Target, a bacterial metallopeptidase domain-containing protein: MAPPVDPPAFVNIGGKRIPVVVVDAMPGRLAEYDPEKRKIKILRELLQDKQVFRDTLVHEVIHCALDLAGISFNTSGVLSEKIEEQVVTAVETLAAPAIIRVWRI

Starting nanobody: DVQLVESGGGLVNPGGSLRLSCAASGRTDNIFAMGWFRQAPGKEREFVVAITRIGITNDAVSLEGRFTISRDNAKNTVYLQINSLRPEDTAVYYCASSHSRSYFIDETGLGVDYWGQGTLVTVSS

The two are predicted to dock like this:
């Protein structure tokens, strides 16, 4: 068995240090970006799989970016919650791998 | 596109057991969670149980542990074991799948991306 992921204490998003906090329970959710406290919460069980953790962290980073840009459903109501989740999922699954490859050029 | 095909439904006696299967096909590499809902005649669709690819489960509290989910990742298939069947378990059972990293598949259904066609379970009275 691979060892659990050792998560970063924070990620830099738009010039801000956003804490990454591991939690033991989170009703209805596997992970969450909290716009009030500007932190990312991830359920401890996700640390058992490096790829799942990374993909999940990317997902929440994108939510944070939308919040910082002022267009998140929590911030301005420009996006509905359902549409925001669809956008974030599309960026995570379709774009993020390509972005990483492009960035390494 | 993901297609979900349920099987294993049928007529059973009260107190019996049944095992349902749901096989996923298509673009299955994105599936993070799979689960089961049911809809009895004249009622709204009700969450039963779900499981993620890494084994995190979410069970409907009202069903008191009579429903057990398991998965075979190699076959992209989940199973629903139903024990101690009661007439009120008569319903069409639907498979659901999700690639969401943020939400459980749960009572809200917010995380569900694809639905199966359903398989009928009838518990005789």
């Amino acid at each position: 068995m691979a060892p659990p992921v050792d998560p970063p204490a924070f990620v830099n998003i738009g010039g801000k240090r956003i804490p990454v906090v591991v939690v033991d329970a989170m009703p209805g959710r596997l992970a969450e970006y909290d716009p009030e406290k500007r932190k990312i919460k991830i359920l401890r069980e996700l640390l058992q799989d490096k790829q799942v953790f990374r993909d999940t962290l990317v997902h929440e980073v994108i939510h944070c970016a939308l919040d910082l840009a002022g267009i998140s459903f929590n911030t301005s109501g420009v996006l509905s919650e359902k549409i925001e989740e669809q956008v974030v999922t599309a960026v995570e699954t379709l774009a993020a791998p390509a972005i990483i490859r492009v960035w390494r050029i | 596109d993901v297609q979900l095909v349920e099987s294993g439904g049928g007529l059973v006696n009260p107190g019996g057991s049944l095992r349902l299967s749901c096989a996923a096909s298509g673009r299955t590499d994105n599936i993070f969670a799979m689960g089961w809902f049911r809809q009895a005649p004249g009622k709204e669709r009700e969450f039963v149980v779900a499981i993620t690819r890494i084994g995190i489960t979410n069970d409907a509290v009202s069903l008191e542990g009579r429903f057990t989910i398991s998965r075979d990742n190699a076959k992209n298939t989940v199973y629903l074991q139903i024990n101690s069947l009661r007439p009120e378990d008569t319903a069409v059972y639907y498979c659901a799948s999700s690639h969401s990293r943020s939400y459980f598949i749960d009572e809200t259904g917010l995380g569900v991306d694809y639905w199966g066609q359903g398989t009928l379970v009838t518990v005789s009275s």

The site spans the target's G28–L30 loop, strand residues A31 and L43, and helices that display both hydrophobic side chains (L46, V52) and acidic ones (D55, E60, E81, E85, E92). The nanobody reaches it mainly through CDR2 and CDR3. Numbering runs sequentially along each chain, with no antibody scheme.

Every structure here is a prediction, and every statement about binding is inferred from those structures without measurement. Each variant is compared with the parent sequence, the best design up to that point.

## Position 110

Q: What does L110I do in CDR3?

A: It is expected to enhance affinity greatly. L110 has no steady contact, whereas I110 rests against target E81 and hydrogen-bonds through its backbone to target K82. Binder G109 and S102 gain backbone bonds too, though H99 loses packing and Y103 a hydrogen bond. Isoleucine branches nearer the backbone, which may help seat the whole loop. L110I is carried forward.

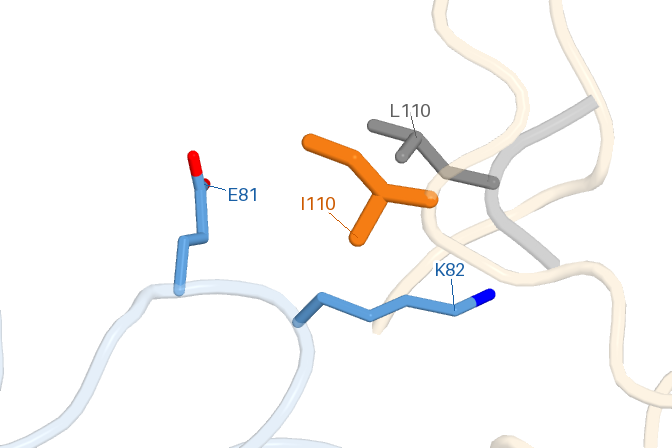
L110I beside target E81 and K82, with the old side chain gray, the new one orange and target residues blue. Only one of the repeated predictions is pictured each time, with dashes for its possible hydrogen bonds; only those that persist from model to model count as bonds in the text.

## Positions 30, 99 and 112

Q: What happens when N30G in CDR1 accompanies H99N and V112I in CDR3?

A: The variant is a better predicted binder. Binder position 30 still lacks steady contact, 99 still grazes target T89, and 112 keeps its backbone bond to target K82. These contacts explain little, and no single substitution can take the credit. All three enter the parent sequence.

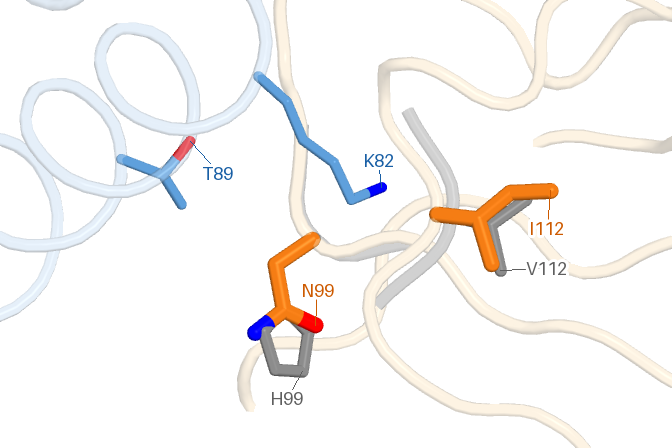
V112I and H99N with target K82 and T89.

## Position 103

Q: How does Y103R fare in CDR3?

A: The predicted effect is negative. Y103 lies against target R29, E81 and E85 and hydrogen-bonds to E81. Arginine makes a salt bridge with E81 but gives up E85 and brings positive charge close to R29. A neutral ring probably suits these mixed charges better.

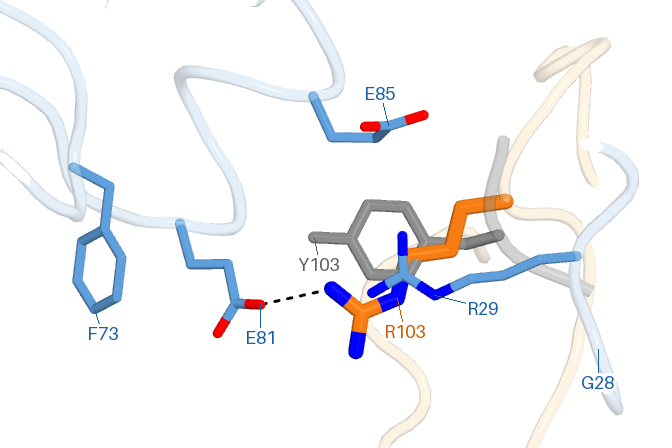
Y103R among target R29, E81 and E85.

## Positions 29, 101 and 103

Q: And if Y103R comes with D29S in CDR1 and R101S in CDR3?

A: This variant is predicted to bind much worse. Binder position 29 has no steady contact either way, and R103 again sits near target R29. R101 lies along target D55, T56 and H59, with salt bridges to D55 and E92, while serine offers only a backbone bond to T56. That loss is a plausible cause, though the combination cannot establish it.

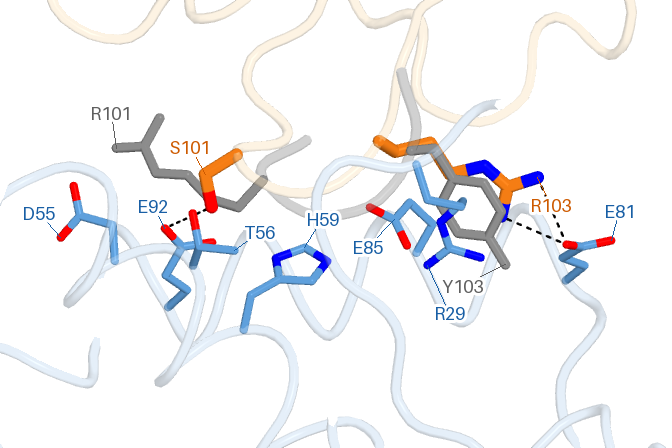
R101S and Y103R with target R29, D55, E81 and E92.

## Position 101

Q: What does R101S do alone?

A: It is expected to reduce affinity sharply. The model cannot place this variant reliably, so its contacts are unknown. Serine presumably lacks the reach and charge that let arginine link target D55 and E92.

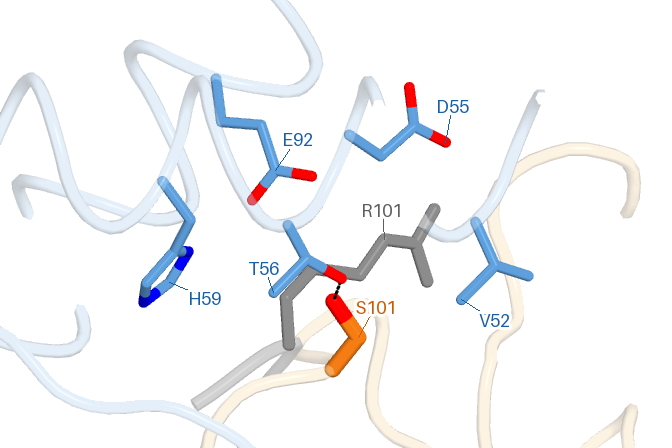
R101S near target D55, T56, H59 and E92.

## Position 103 again

Q: What about an acid, Y103E?

A: The predicted effect is strongly negative, and no dependable complex emerges. Glutamate might pair with target R29, but it removes the ring and would face target E81 and E85. Neither charge tried here matches the neutral tyrosine.

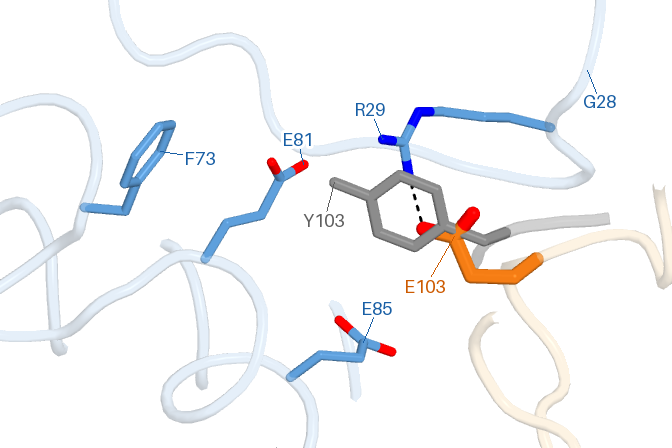
Y103E beside target R29, E81 and E85.

## Position 52

Q: What follows from T52S in CDR2?

A: The variant is a poorer predicted binder. Threonine touches target L30, while serine makes no steady contact, and binder I54 also loses target D49. The missing methyl group probably supplies a small but useful hydrophobic contact.

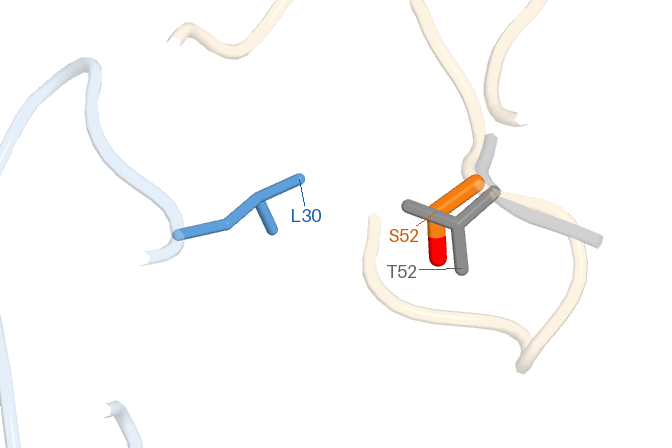
T52S next to target L30.

## Positions 100, 101 and 106

Q: How does CDR3 respond to S100M, R101V and D106N?

A: Predicted binding is much worse, with no trustworthy placement. In the parent sequence, S100 hydrogen-bonds to target E85, R101 makes its salt bridges, and D106 only brushes target G28. Methionine and valine cannot reproduce those polar side-chain interactions, but the blame cannot be divided.

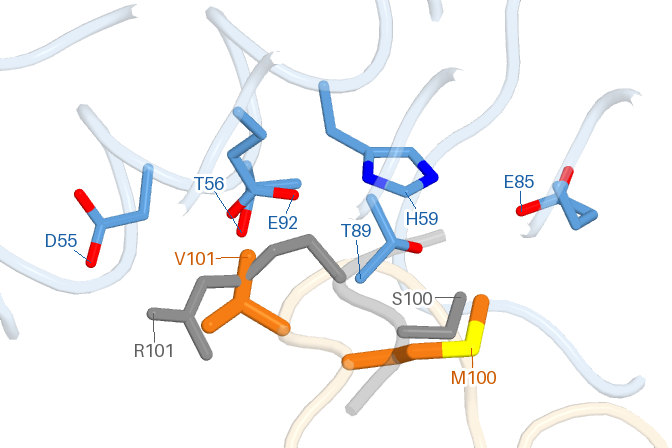
R101V and S100M with target D55, E85 and E92.

## Positions 54, 102 and 104

Q: What do the conservative substitutions I54V, S102T and F104Y do together?

A: They are expected to reduce affinity greatly, and the binding mode becomes uncertain. In CDR2, I54 covers target L46, Q48, D49 and V52. In CDR3, S102 fits between target R29–A31 and H59/E60, while F104 lies on target G28 and L30. Even small changes of shape may disturb so close a fit, though none is isolated here.

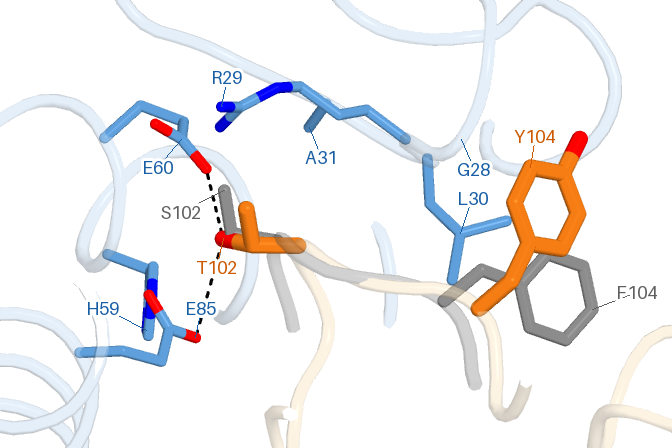
S102T and F104Y with target G28–A31, H59 and E60.

## Position 102

Q: What is the effect of S102D?

A: The variant is a far poorer predicted binder. Aspartate keeps the backbone bond to target L30 and hydrogen-bonds to target H59 and H63, but loses serine's bonds to target R29, A31 and E60. Its charge sits near target E60 and E85, and the likely repulsion may also be why binder G109 and I110 release target K82.

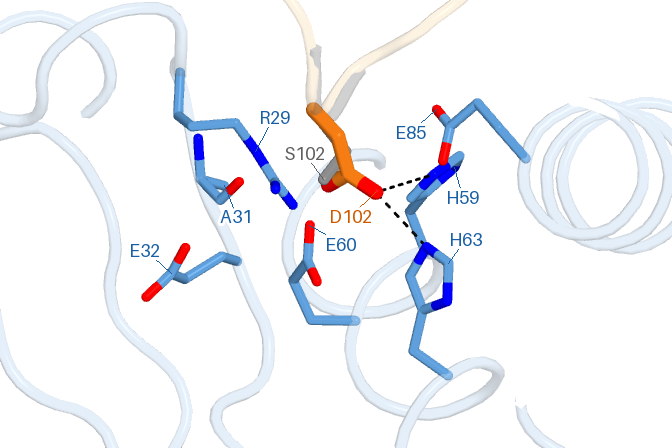
S102D among target H59, E60, H63 and E85.

## Position 104

Q: What does F104H do?

A: The predicted effect is positive. Histidine keeps the backbone bond to target G28 and the contact with target L30, although it no longer packs against G28. Binder I56 gains target L30, and S102 gains a bond to target H59 while losing others. A smaller, more polar ring may let its neighbours settle, but the contacts give no clear reason. F104H joins the parent sequence.

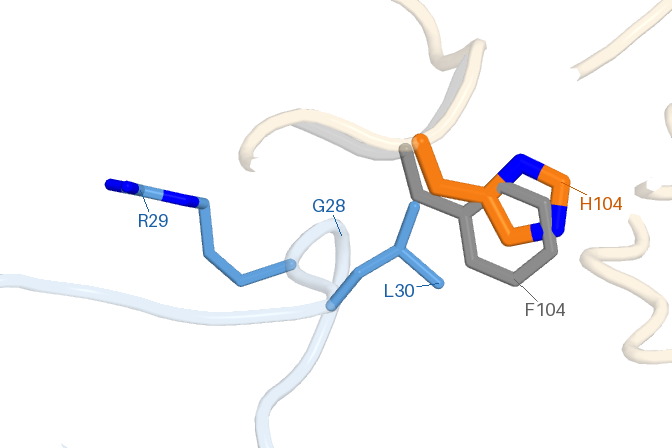
F104H against target G28, R29 and L30.

## Position 104 again

Q: What about going on to H104E?

A: It is predicted to bind worse. Glutamate retains the bond to target G28 and lies along target G28, R29 and L30, but forms no salt bridge with R29. Binder I56 loses target L43. Touching more residues need not help, and the local contacts leave this decline unexplained.

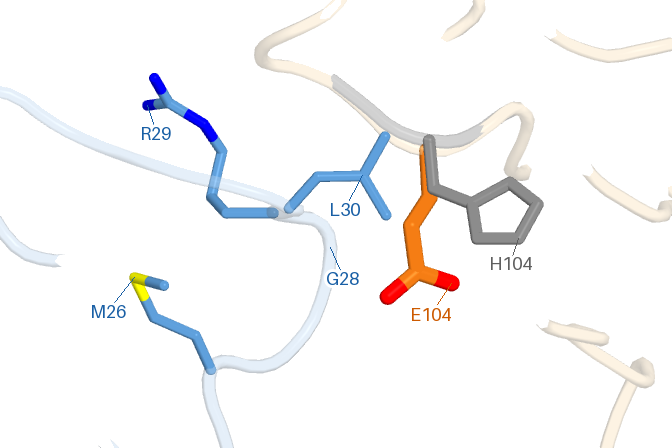
H104E with target G28, R29 and L30.

## Position 53

Q: How does R53K fare in CDR2?

A: Predicted affinity is essentially unchanged. Arginine only skims target V52, and lysine has no steady contact. Keeping the charge at a peripheral position seems to matter little, and the parent sequence retains R53.

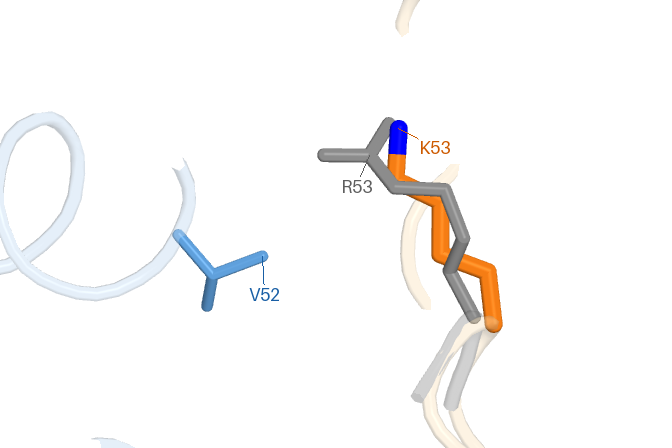
R53K near target V52.

## Positions 102, 104 and 110

Q: What happens with S102Q, H104L and I110D?

A: The predicted effect is heavily negative, and the model finds no convincing arrangement. Glutamine could crowd the space by target H59 and E60, leucine removes the ring on target L30, and aspartate would bring an acid toward target E81. Any of these could contribute.

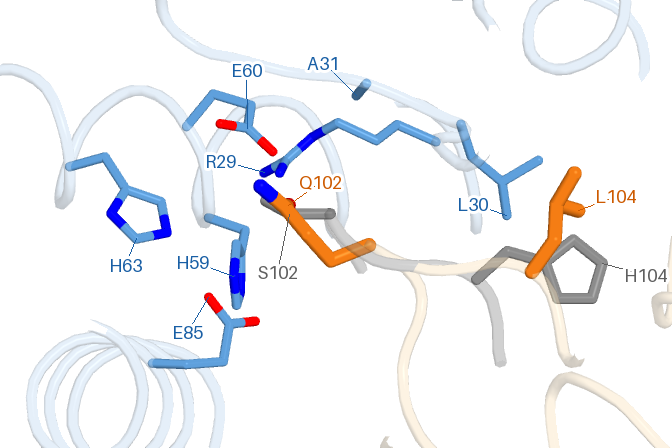
S102Q and H104L with target L30, H59 and E60.

## Position 52 again

Q: What does a larger side chain, T52Y, do?

A: It is expected to reduce affinity steeply, leaving the complex poorly defined. Tyrosine may not fit where threonine meets target L30. Taken with T52S, this suggests a position sensitive to size in both directions.

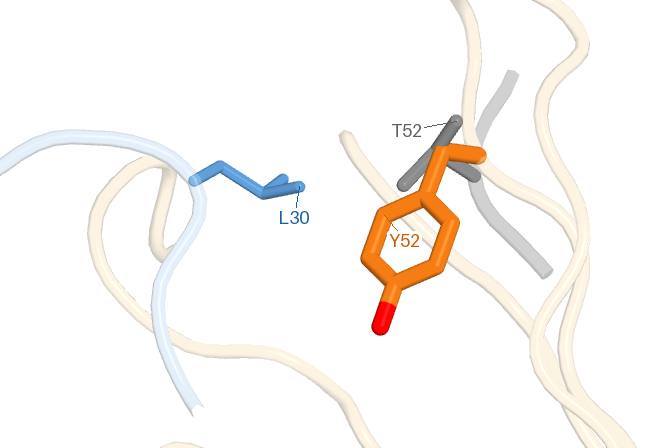
T52Y beside target L30.

## Position 101 with H104 present

Q: How does R101S behave in the current parent sequence?

A: It is again a poorer predicted binder, though by a smaller margin. This time serine can be placed, hydrogen-bonding to target T56, and binder S102 rearranges its bonds. Neither appears to compensate for the lost salt bridges to target D55 and E92.

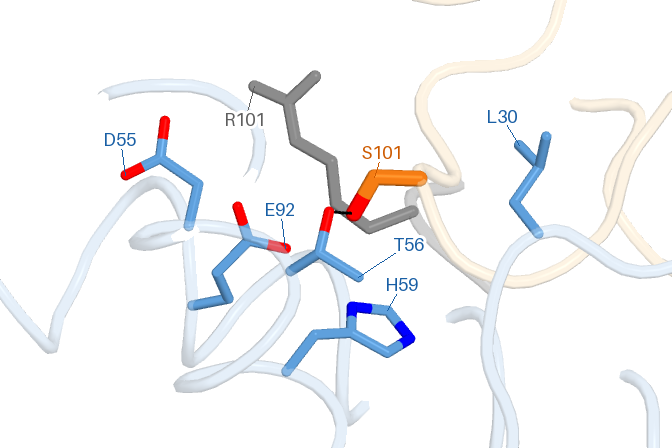
R101S with target D55, T56 and E92.

## Position 101 again

Q: What about the bulkier R101Y?

A: The variant is predicted to bind much worse. Tyrosine contacts target D55, T56 and E92 and hydrogen-bonds to D55, but loses target H59 and the salt bridges. Since bulk does not rescue this position, positive charge is probably central.

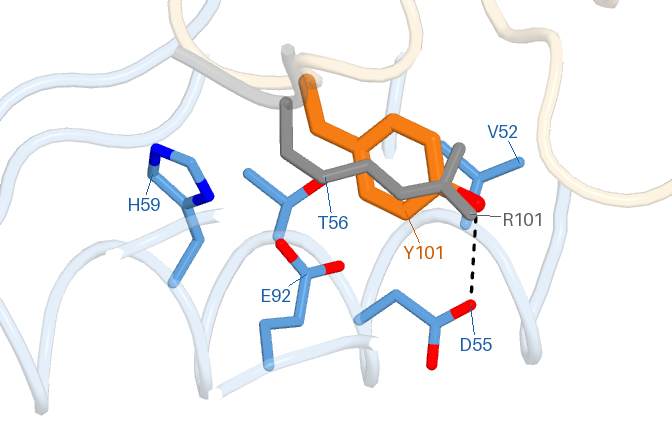
R101Y among target D55, T56 and E92.

## Position 102 again

Q: What does S102Y do?

A: It is expected to reduce affinity severely, and no reliable binding mode is found. Serine pairs its backbone with target L30 and A31 while bonding to target H59 and E60. An aromatic ring likely needs more room than this spot offers.

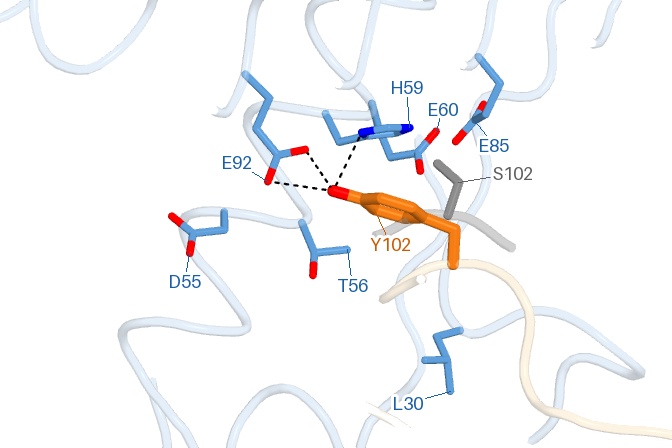
S102Y near target L30, H59 and E60.

## Positions 54, 56 and 58

Q: How does CDR2 respond to I54T, I56V and N58R?

A: The variant is a much poorer predicted binder and cannot be positioned with confidence. I54 rests on target L46, Q48 and V52, and I56 on target L30, L43 and E45, while N58 hardly reaches target G28. Smaller side chains may cover this largely hydrophobic patch less well, but the arginine could also be responsible.

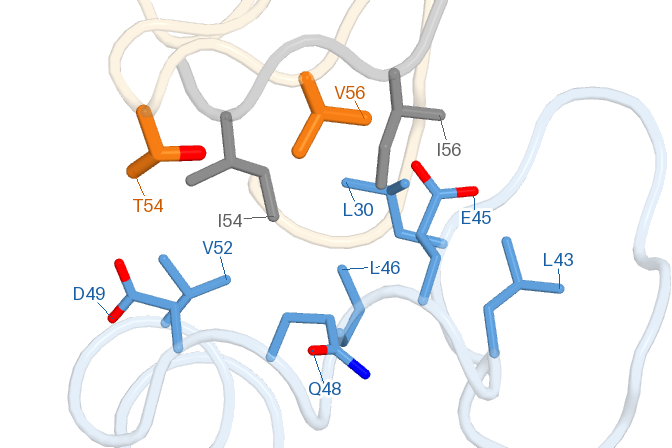
I54T and I56V with target L30, L43, L46 and V52.

## What the target wants

The best design carries N30G, H99N, F104H, L110I and V112I. It is predicted to bind far better than the starting nanobody, with a confidently modelled interface.

Final sequence: DVQLVESGGGLVNPGGSLRLSCAASGRTDGIFAMGWFRQAPGKEREFVVAITRIGITNDAVSLEGRFTISRDNAKNTVYLQINSLRPEDTAVYYCASSNSRSYHIDETGIGIDYWGQGTLVTVSS

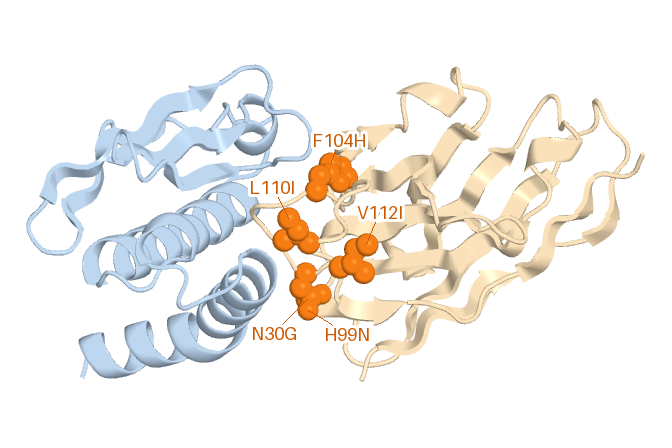
The final complex, with the target pale blue, the binder pale orange and side chains that differ from the start as orange spheres.

The predictions favor an interface carried by CDR3. Position 101 calls for arginine's long, positive side chain to reach target D55 and E92. Position 102 suits a small, neutral serine beside target H59 and E60, and 103 a tyrosine among target R29, E81 and E85. Histidine is preferred at 104, against the target's loop, and isoleucine at 110, by target E81 and K82.

In CDR2, they favor threonine at 52, against target L30. Binder I54 and I56 supply hydrophobic cover and S100 bonds to target E85, although these three are changed only in combinations.

The models argue against removing the charge at 101, putting bulk or an acid at 102, placing either charge at 103 or an acid at 104, and shrinking or greatly enlarging the side chain at 52.